# Design review: a minibinder against ribonuclease H

The target was ribonuclease H from unclassified Candidatus Dependentiae, possibly a single domain of it.

Target sequence: MEKQLNFFTNTNKNEKEIQPINLWAAFIDGASRNNPGPAGAGVFIKKDDVIFLKKGFFLGYKTNNQAEYLALALALFFIKNEKSVNPNISIVSDSELLIKQMNGFYQIKNQELIKIKNLIDYLLQNTKTTFKHVLREQNKIADKLANEGIDKKHEIPADFVILMKNFDIK

Starting binder sequence: NSNLTQRERYILAFDMMIHGLSQMLREMKDPALRARAEDLLSAVQKYHIKMVMSGEKGDTALVQAMKAEFERIEAEFQ

Backbone model:
Amino acid sequence: MEKQLNFFTNTNKNEKEIQPINLWAAFIDGASRNNPGPAGAGVFIKKDDVIFLKKGFFLGYKTNNQAEYLALALALFFIKNEKSVNPNISIVSDSELLIKQMNGFYQIKNQELIKIKNLIDYLLQNTKTTFKHVLREQNKIADKLANEGIDKKHEIPADFVILMKNFDIK
Amino acid sequence: NSNLTQRERYILAFDMMIHGLSQMLREMKDPALRARAEDLLSAVQKYHIKMVMSGEKGDTALVQAMKAEFERIEAEFQ
């Protein structure tokens, strides 16, 4: 758990400033059986360390990288649907490739991934988002949710499907 | 009172319509009304994307037409 005090900007004495606690943490994972194959997104979101959403989704037939990117887009989508102004978001993934690509260290050349990246960039607007890599053992809930999304065919929300179509994502 | 530019007001209006359409679609059962709501959501999202990502300014007539259809859908949903 991250503990940070915002800096004081006034002359208060030993009183601490009232800090916004509105911190979002999203644990995401993508799964694809056979890669490409039946794919799922696991989305586990906490707001101020309280569970906000814990759900898996069926993505149809996708590669593992596509599933990882769509899990990220879904997490941002659900957070953006709340009324938070300029939310502070920590995205947690066990995909080193995704984290490095989001941080600008690797170029994305796959055309289908570029379309999903464009959706992610749109969803990132007016957010303060960081990307944190964790070990697979530290992301088990998201992994389980991704597999549940495949097994139970949990549908993506209709408004997210419409958004995907506006970015030419199949 | 608003200190927002016209573009900022249109972006806010589109944000509100997107949110409202999304909420209604979760409970909307009538297929014809849902199809209209989905069509409007797609159109509003396309303009919101353009305005947010590329700085495109909104056409006042288009914004008013979208707002009018949103209000009709909302009235029929209730």

All structures were predicted, and every outcome came from comparing computed interfaces rather than from measurement.

## Trial 1: S42D and K46R

On binder helix 2, S42 hydrogen-bonded to target N166, and K46 rested against the same residue. The variant's predicted hold was weaker than that of the starting design, which remained the reference, the best design so far. D42 kept a hydrogen bond and reached target I162, but the backbone bond disappeared, R46 only grazed N166, and binder L41 left I162. These losses probably outweighed the gain.

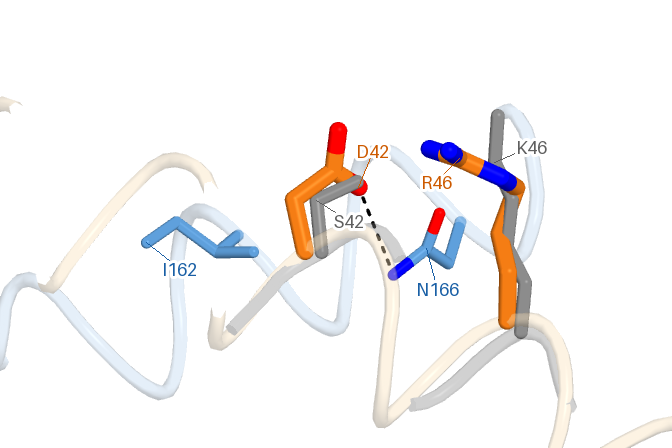
S42D and K46R near target I162 and N166, with old side chains gray, new ones orange and target residues blue. Each close-up shows one of several predicted models, with close polar atoms joined by dashes; the discussion ignores those that don't recur across predictions.

## Trial 2: F14L, I18R and S42F

On binder helix 1, F14 had no lasting contact and I18 brushed target Y122; on helix 2, S42 bonded to target N166. Set against the reference, the variant was a far stronger predicted binder and replaced it. R18 hydrogen-bonded to target N81, while F42 lay across target I162, K165 and N166, keeping the backbone bond. Binder Q45 gained bonds to the backbone of target D159 and L163. The ring plausibly seated helix 2 better, though no swap was tested alone.

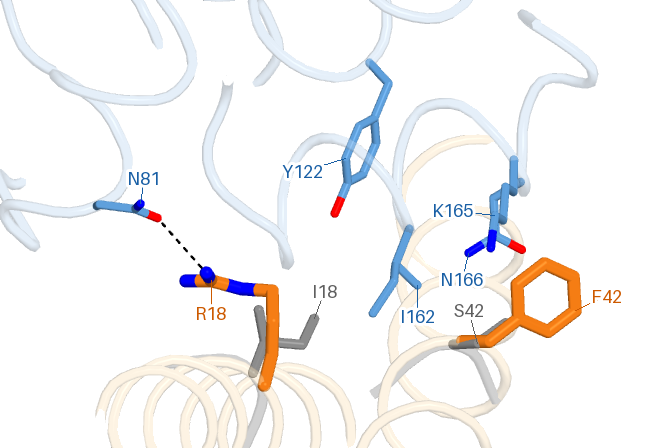
S42F and I18R with target N81, Y122, I162, K165 and N166.

## Trial 3: D15E, R18I and F42S

Binder D15 had no steady partner, R18 bonded to target N81, and F42 covered target I162, K165 and N166. The model suggested that these swaps hindered recognition. Neither E15 nor I18 engaged the target, and S42 traded the ring's packing for a hydrogen bond to N166. This suggested that R18, F42 or both had contributed to the earlier gain.

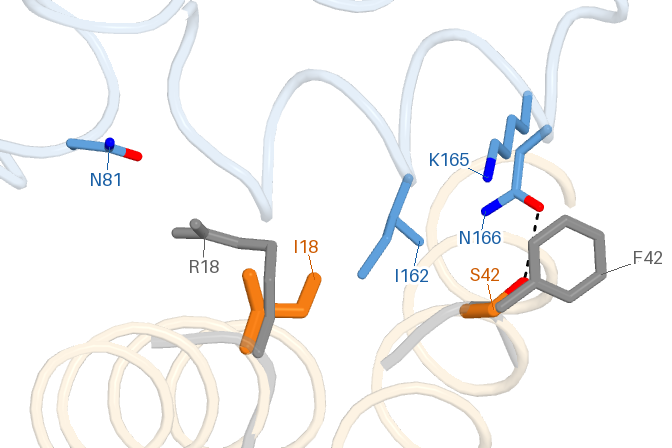
F42S and R18I with target N81, I162, K165 and N166.

## Trial 4: R18H, S22K and F42I

Binder R18 and S22 hydrogen-bonded to target N81 and D159 respectively, and F42 covered the patch around target I162. In predicted binding, the swaps made the design far inferior to the reference. The variant could not be placed reliably on the target, leaving no contacts to explain the loss.

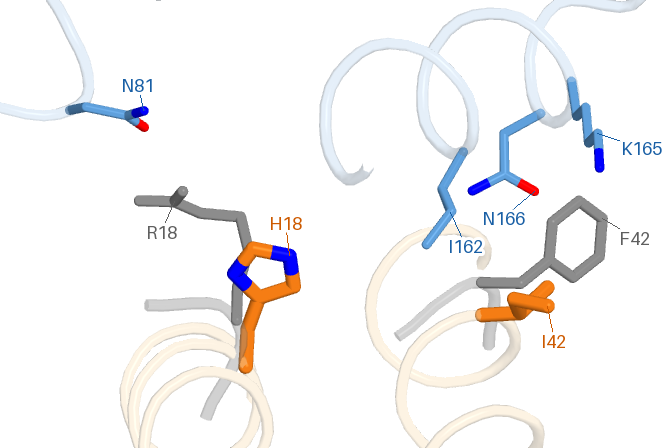
F42I and R18H with target N81, I162, K165 and N166.

## Trial 5: R7Y and Y47R

Neither R7 on binder helix 1 nor Y47 on helix 2 touched the target consistently. The variant's predicted hold was stronger, and it became the reference. Y7 and R47 also lacked steady partners, so contacts did not explain the gain.

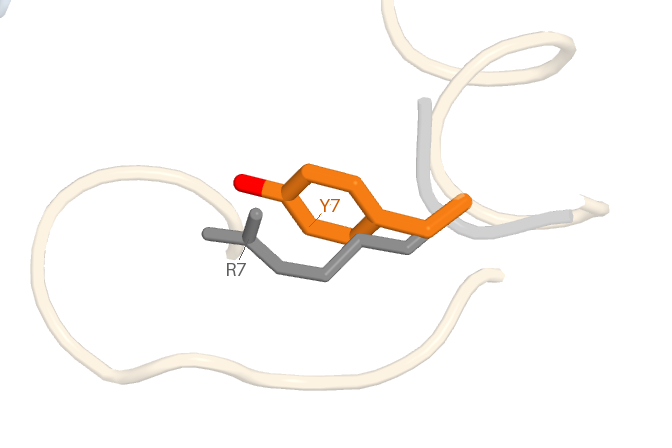
R7Y, with no target residue close enough to draw.

## Trial 6: S22K and M53F

Binder S22 bonded to target D159, and M53 on helix 2 nestled against target D121, Y122 and Q125. Compared with the reference, this was a far weaker predicted binder. K22 lost the D159 bond and bonded to target N81, which binder R18 released. F53 exchanged Q125 for target F167. The long lysine may have disrupted the polar network, although the rigid ring could also have cost something.

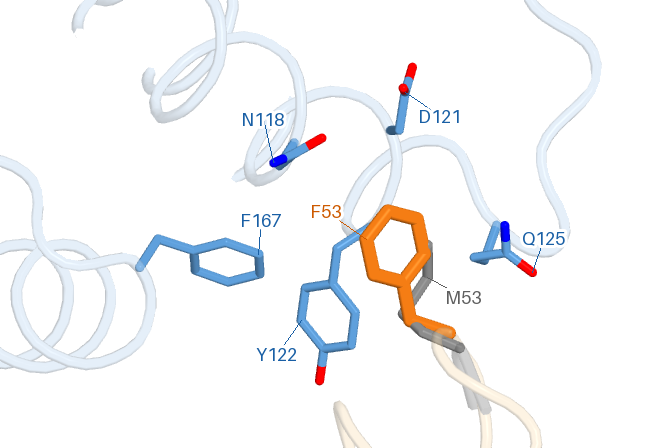
M53F among target N118, D121, Y122, Q125 and F167.

## Trial 7: H19D and F42S

H19 on binder helix 1 leaned on target K83, and F42 on target I162, K165 and N166. The model indicated that the pair greatly hindered recognition. D19 formed a salt bridge with K83, but S42 gave up the ring's packing and binder R18 lost target N81. The new charge pair apparently could not compensate.

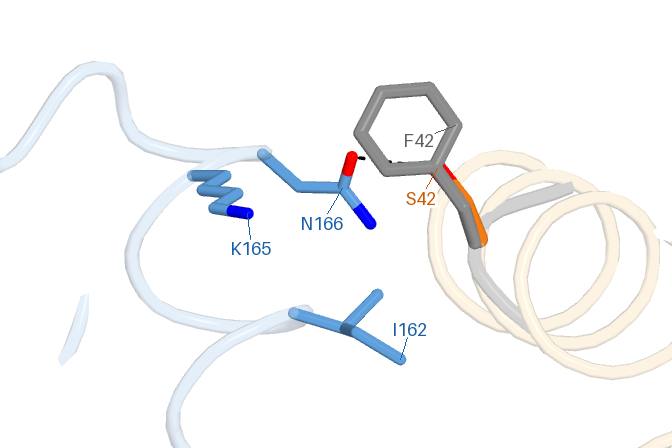
F42S beside target I162, K165 and N166.

## Trial 8: S22A, E38Q and Q45T

Binder S22 bonded to target D159. On helix 2, E38 touched target I162, while Q45 hydrogen-bonded to target N166 and the backbone of D159 and L163. The swaps left expected binding far inferior to the reference's. A22 and T45 kept some packing but no hydrogen bonds, Q38 scarcely reached I162, and binder H19 replaced R18 at target N81. Alanine lacks a hydroxyl, and threonine was probably too short to reach as glutamine had.

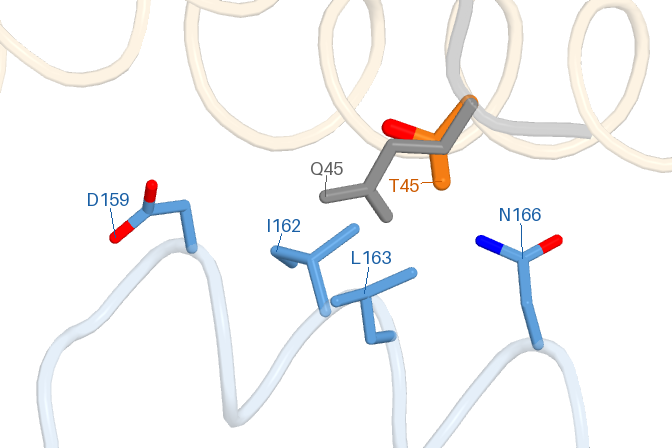
Q45T with target D159, I162, L163 and N166.

## Trial 9: E38Q, K46N and I49V

Along binder helix 2, E38 met target I162, K46 skimmed target N166, and I49 pressed against target Y122, N166 and F167. The variant's computed hold was far weaker. Q38 retained I162 and N46 gained a bond to N166, but V49 lost N166 and binder Q45 lost its I162 packing. The smaller valine may have loosened the fit, and removing E38's charge may also have mattered.

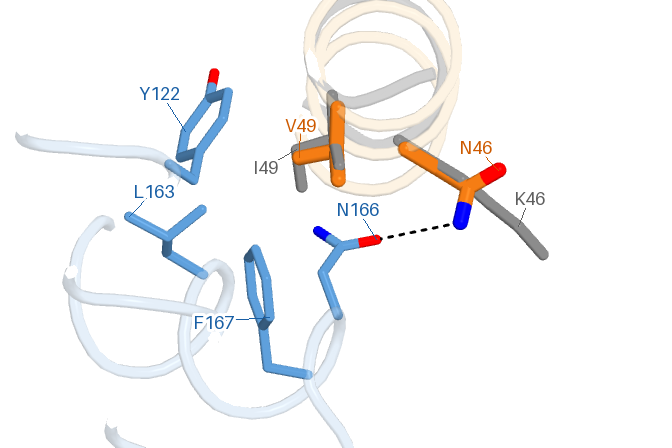
I49V and K46N with target Y122, L163, N166 and F167.

## Trial 10: S54A and E56D

Binder S54 on helix 2 and E56 in the following loop had no regular target contact. The variant was predicted to bind about as well as the reference, which was kept. A54 and D56 likewise found no partner, probably explaining the similarity.

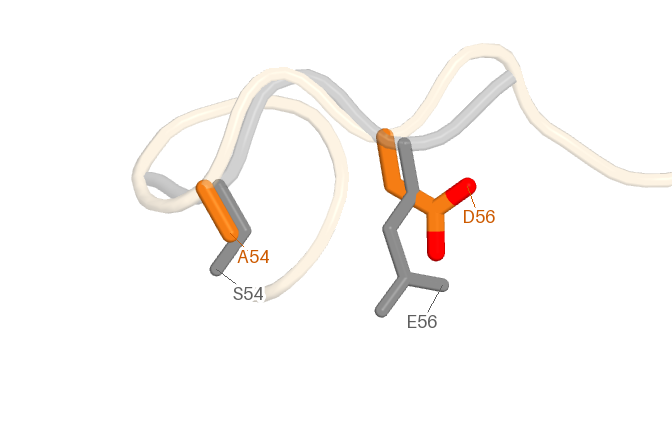
S54A and E56D, with no target residue near enough to show.

## Trial 11: E38K, F42Q and I49M

Binder E38 and F42 shared target I162, with F42 also covering K165 and N166; binder I49 met target Y122, N166 and F167. Modelling suggested that the swaps severely hindered recognition. No trustworthy binding arrangement emerged, so contacts offered no explanation, and the charge reversal could not be separated from the changes in shape.

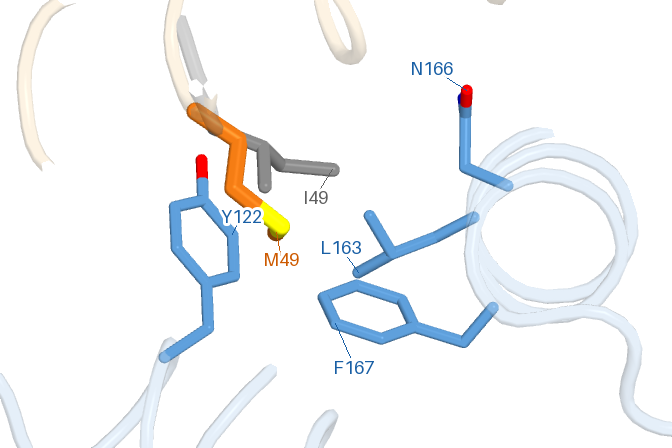
I49M with target Y122, L163, N166 and F167, the variant overlaid on the earlier design's pose.

## Trial 12: E56D and E74Y

Binder E56 in the loop and E74 on helix 3 lacked steady target partners. The swaps left predicted binding roughly on par with the reference and were not kept. Neither D56 nor Y74 engaged the target, consistent with sites outside the interface.

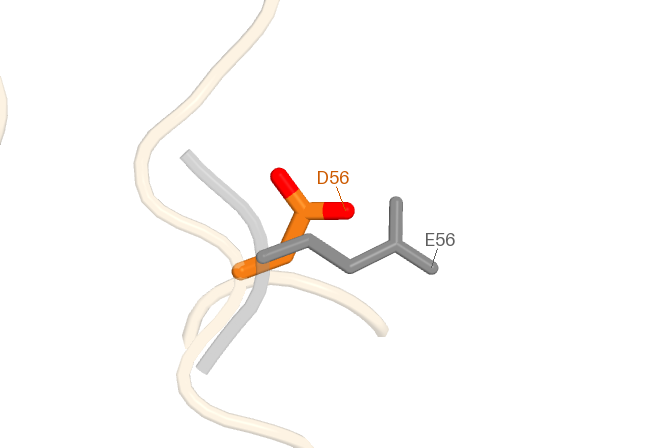
E56D, with no target residue within drawing range.

## Trial 13: H19L and I49M

Binder H19 lay against target K83, and I49 against target Y122, N166 and F167. In this variant, the modelled hold was weaker. L19 kept K83 and added target N81, whereas M49 lost N166, as valine had. Isoleucine's shape may have fitted better, though H19L could have shared the cost.

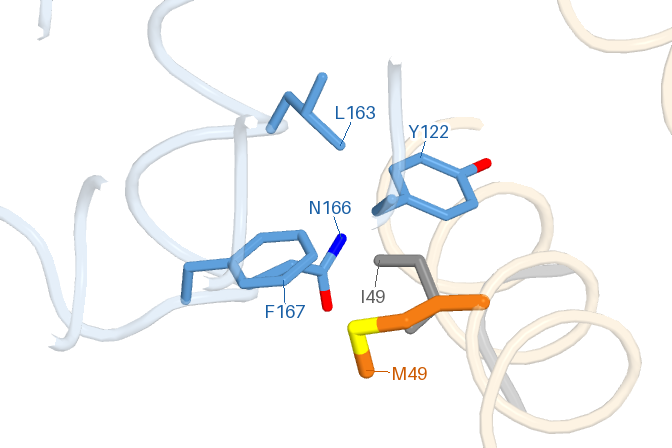
I49M beside target Y122, L163, N166 and F167.

## Trial 14: F42A and Q45D

Binder F42 supplied packing and Q45 hydrogen bonds along the target's D159 to N166 stretch. Against the reference, the variant was a far weaker predicted binder. A42 retained only the backbone bond to N166, and D45 only packing against target L163. Both side chains were probably too short, and target D159 may have repelled the aspartate.

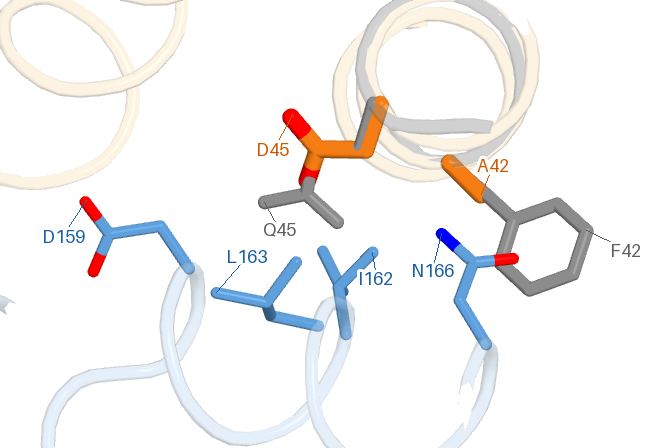
Q45D and F42A with target D159, I162, L163 and N166, the old binder overlaid on the new pose.

## Trial 15: S22F and Q45L

Binder S22 and Q45 both bonded to target D159, and Q45 also to target L163 and N166. The model pointed to greatly hindered recognition. The binder shifted, F22 found no stable partner, and L45 touched target I162 and L163 without hydrogen bonds. The lost polar groups had plausibly helped fix the binder's position.

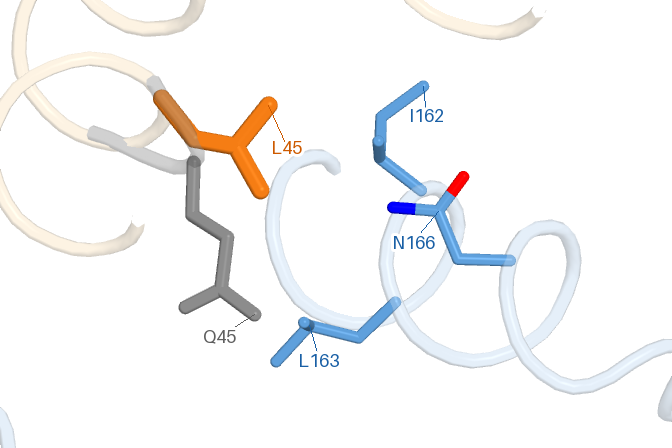
Q45L with target I162, L163 and N166, the old binder superimposed on the new pose.

## Trial 16: F42S and Q45L

Binder F42 and Q45 both engaged target I162 and N166. The swaps made predicted binding inferior to the reference's. S42 hardly reached either residue, and L45 touched only target L163. Lost packing and hydrogen bonds were the likely cause, but contacts did not explain why the drop was milder than in trials 7 and 15, which each shared a swap.

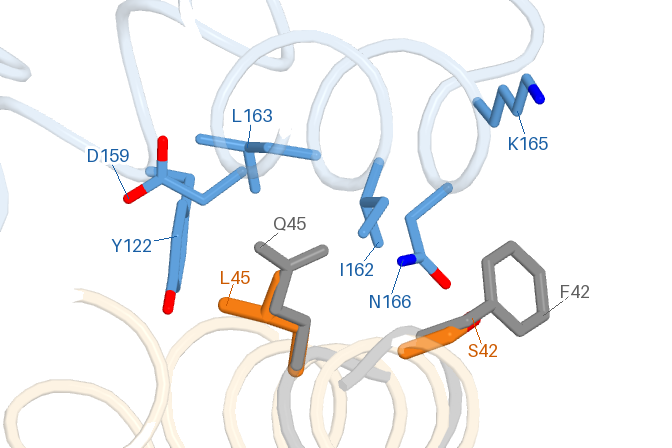
Q45L and F42S with target Y122, D159, I162, L163, K165 and N166.

## Trial 17: E38H and K46N

Binder E38 rested on target I162, and K46 grazed target N166. The variant's predicted hold was far weaker. H38 kept I162, N46 bonded to N166, and binder H19 left target K83. These modest changes did not explain so large a drop.

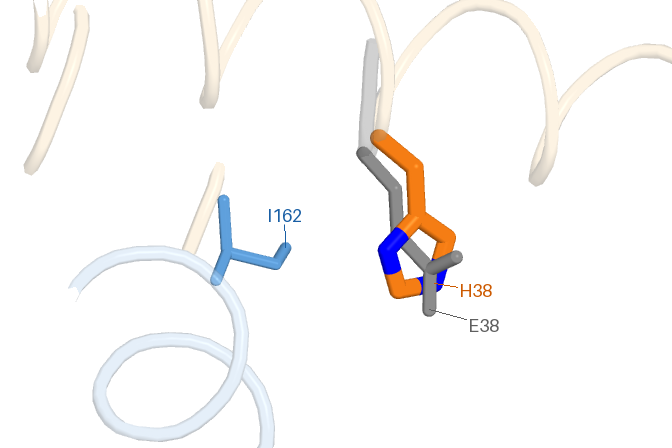
E38H beside target I162.

## The final design

The best design came from trial 5 and carried R7Y, F14L, I18R, S42F and Y47R. It was predicted to bind far better than the start, with a confidently modelled interface.

Final binder sequence: NSNLTQYERYILALDMMRHGLSQMLREMKDPALRARAEDLLFAVQKRHIKMVMSGEKGDTALVQAMKAEFERIEAEFQ

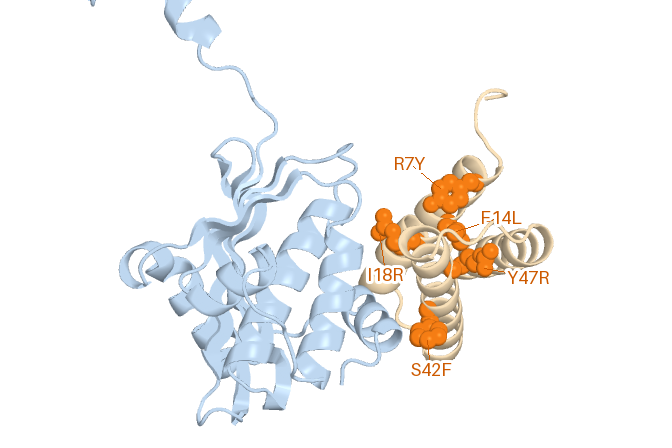
The final complex, with the target pale blue, the binder pale orange and side chains that differ from the start as orange spheres.

## What the predictions favored

Because swaps always came in groups, these preferences were inferred. Binder helix 2 carried most of the interface. There the predictions favored an aromatic ring at 42 over target I162, K165 and N166, a glutamine at 45 long enough to bond to the target backbone, and isoleucine at 49 against target Y122, N166 and F167. Every variant replacing binder E38 or K46 fared worse, despite their modest contacts.

Binder H48, V52 and M53 covered the patch around target Y122, and binder L41 met target D159 and I162. Of these, only M53 was varied, to phenylalanine in a losing pair.

On binder helix 1, the predictions favored arginine at 18 reaching target N81, histidine at 19 against target K83, and a small hydroxyl-bearing residue at 22 for target D159. Binder Y7 and R47 helped as a pair, for no evident reason.

The predictions argued against bulk at binder position 22, removing the ring at 42, and short or nonpolar residues at 45. A new salt bridge to target K83 or a new hydrogen bond to target N166 never made up for the changes that accompanied it.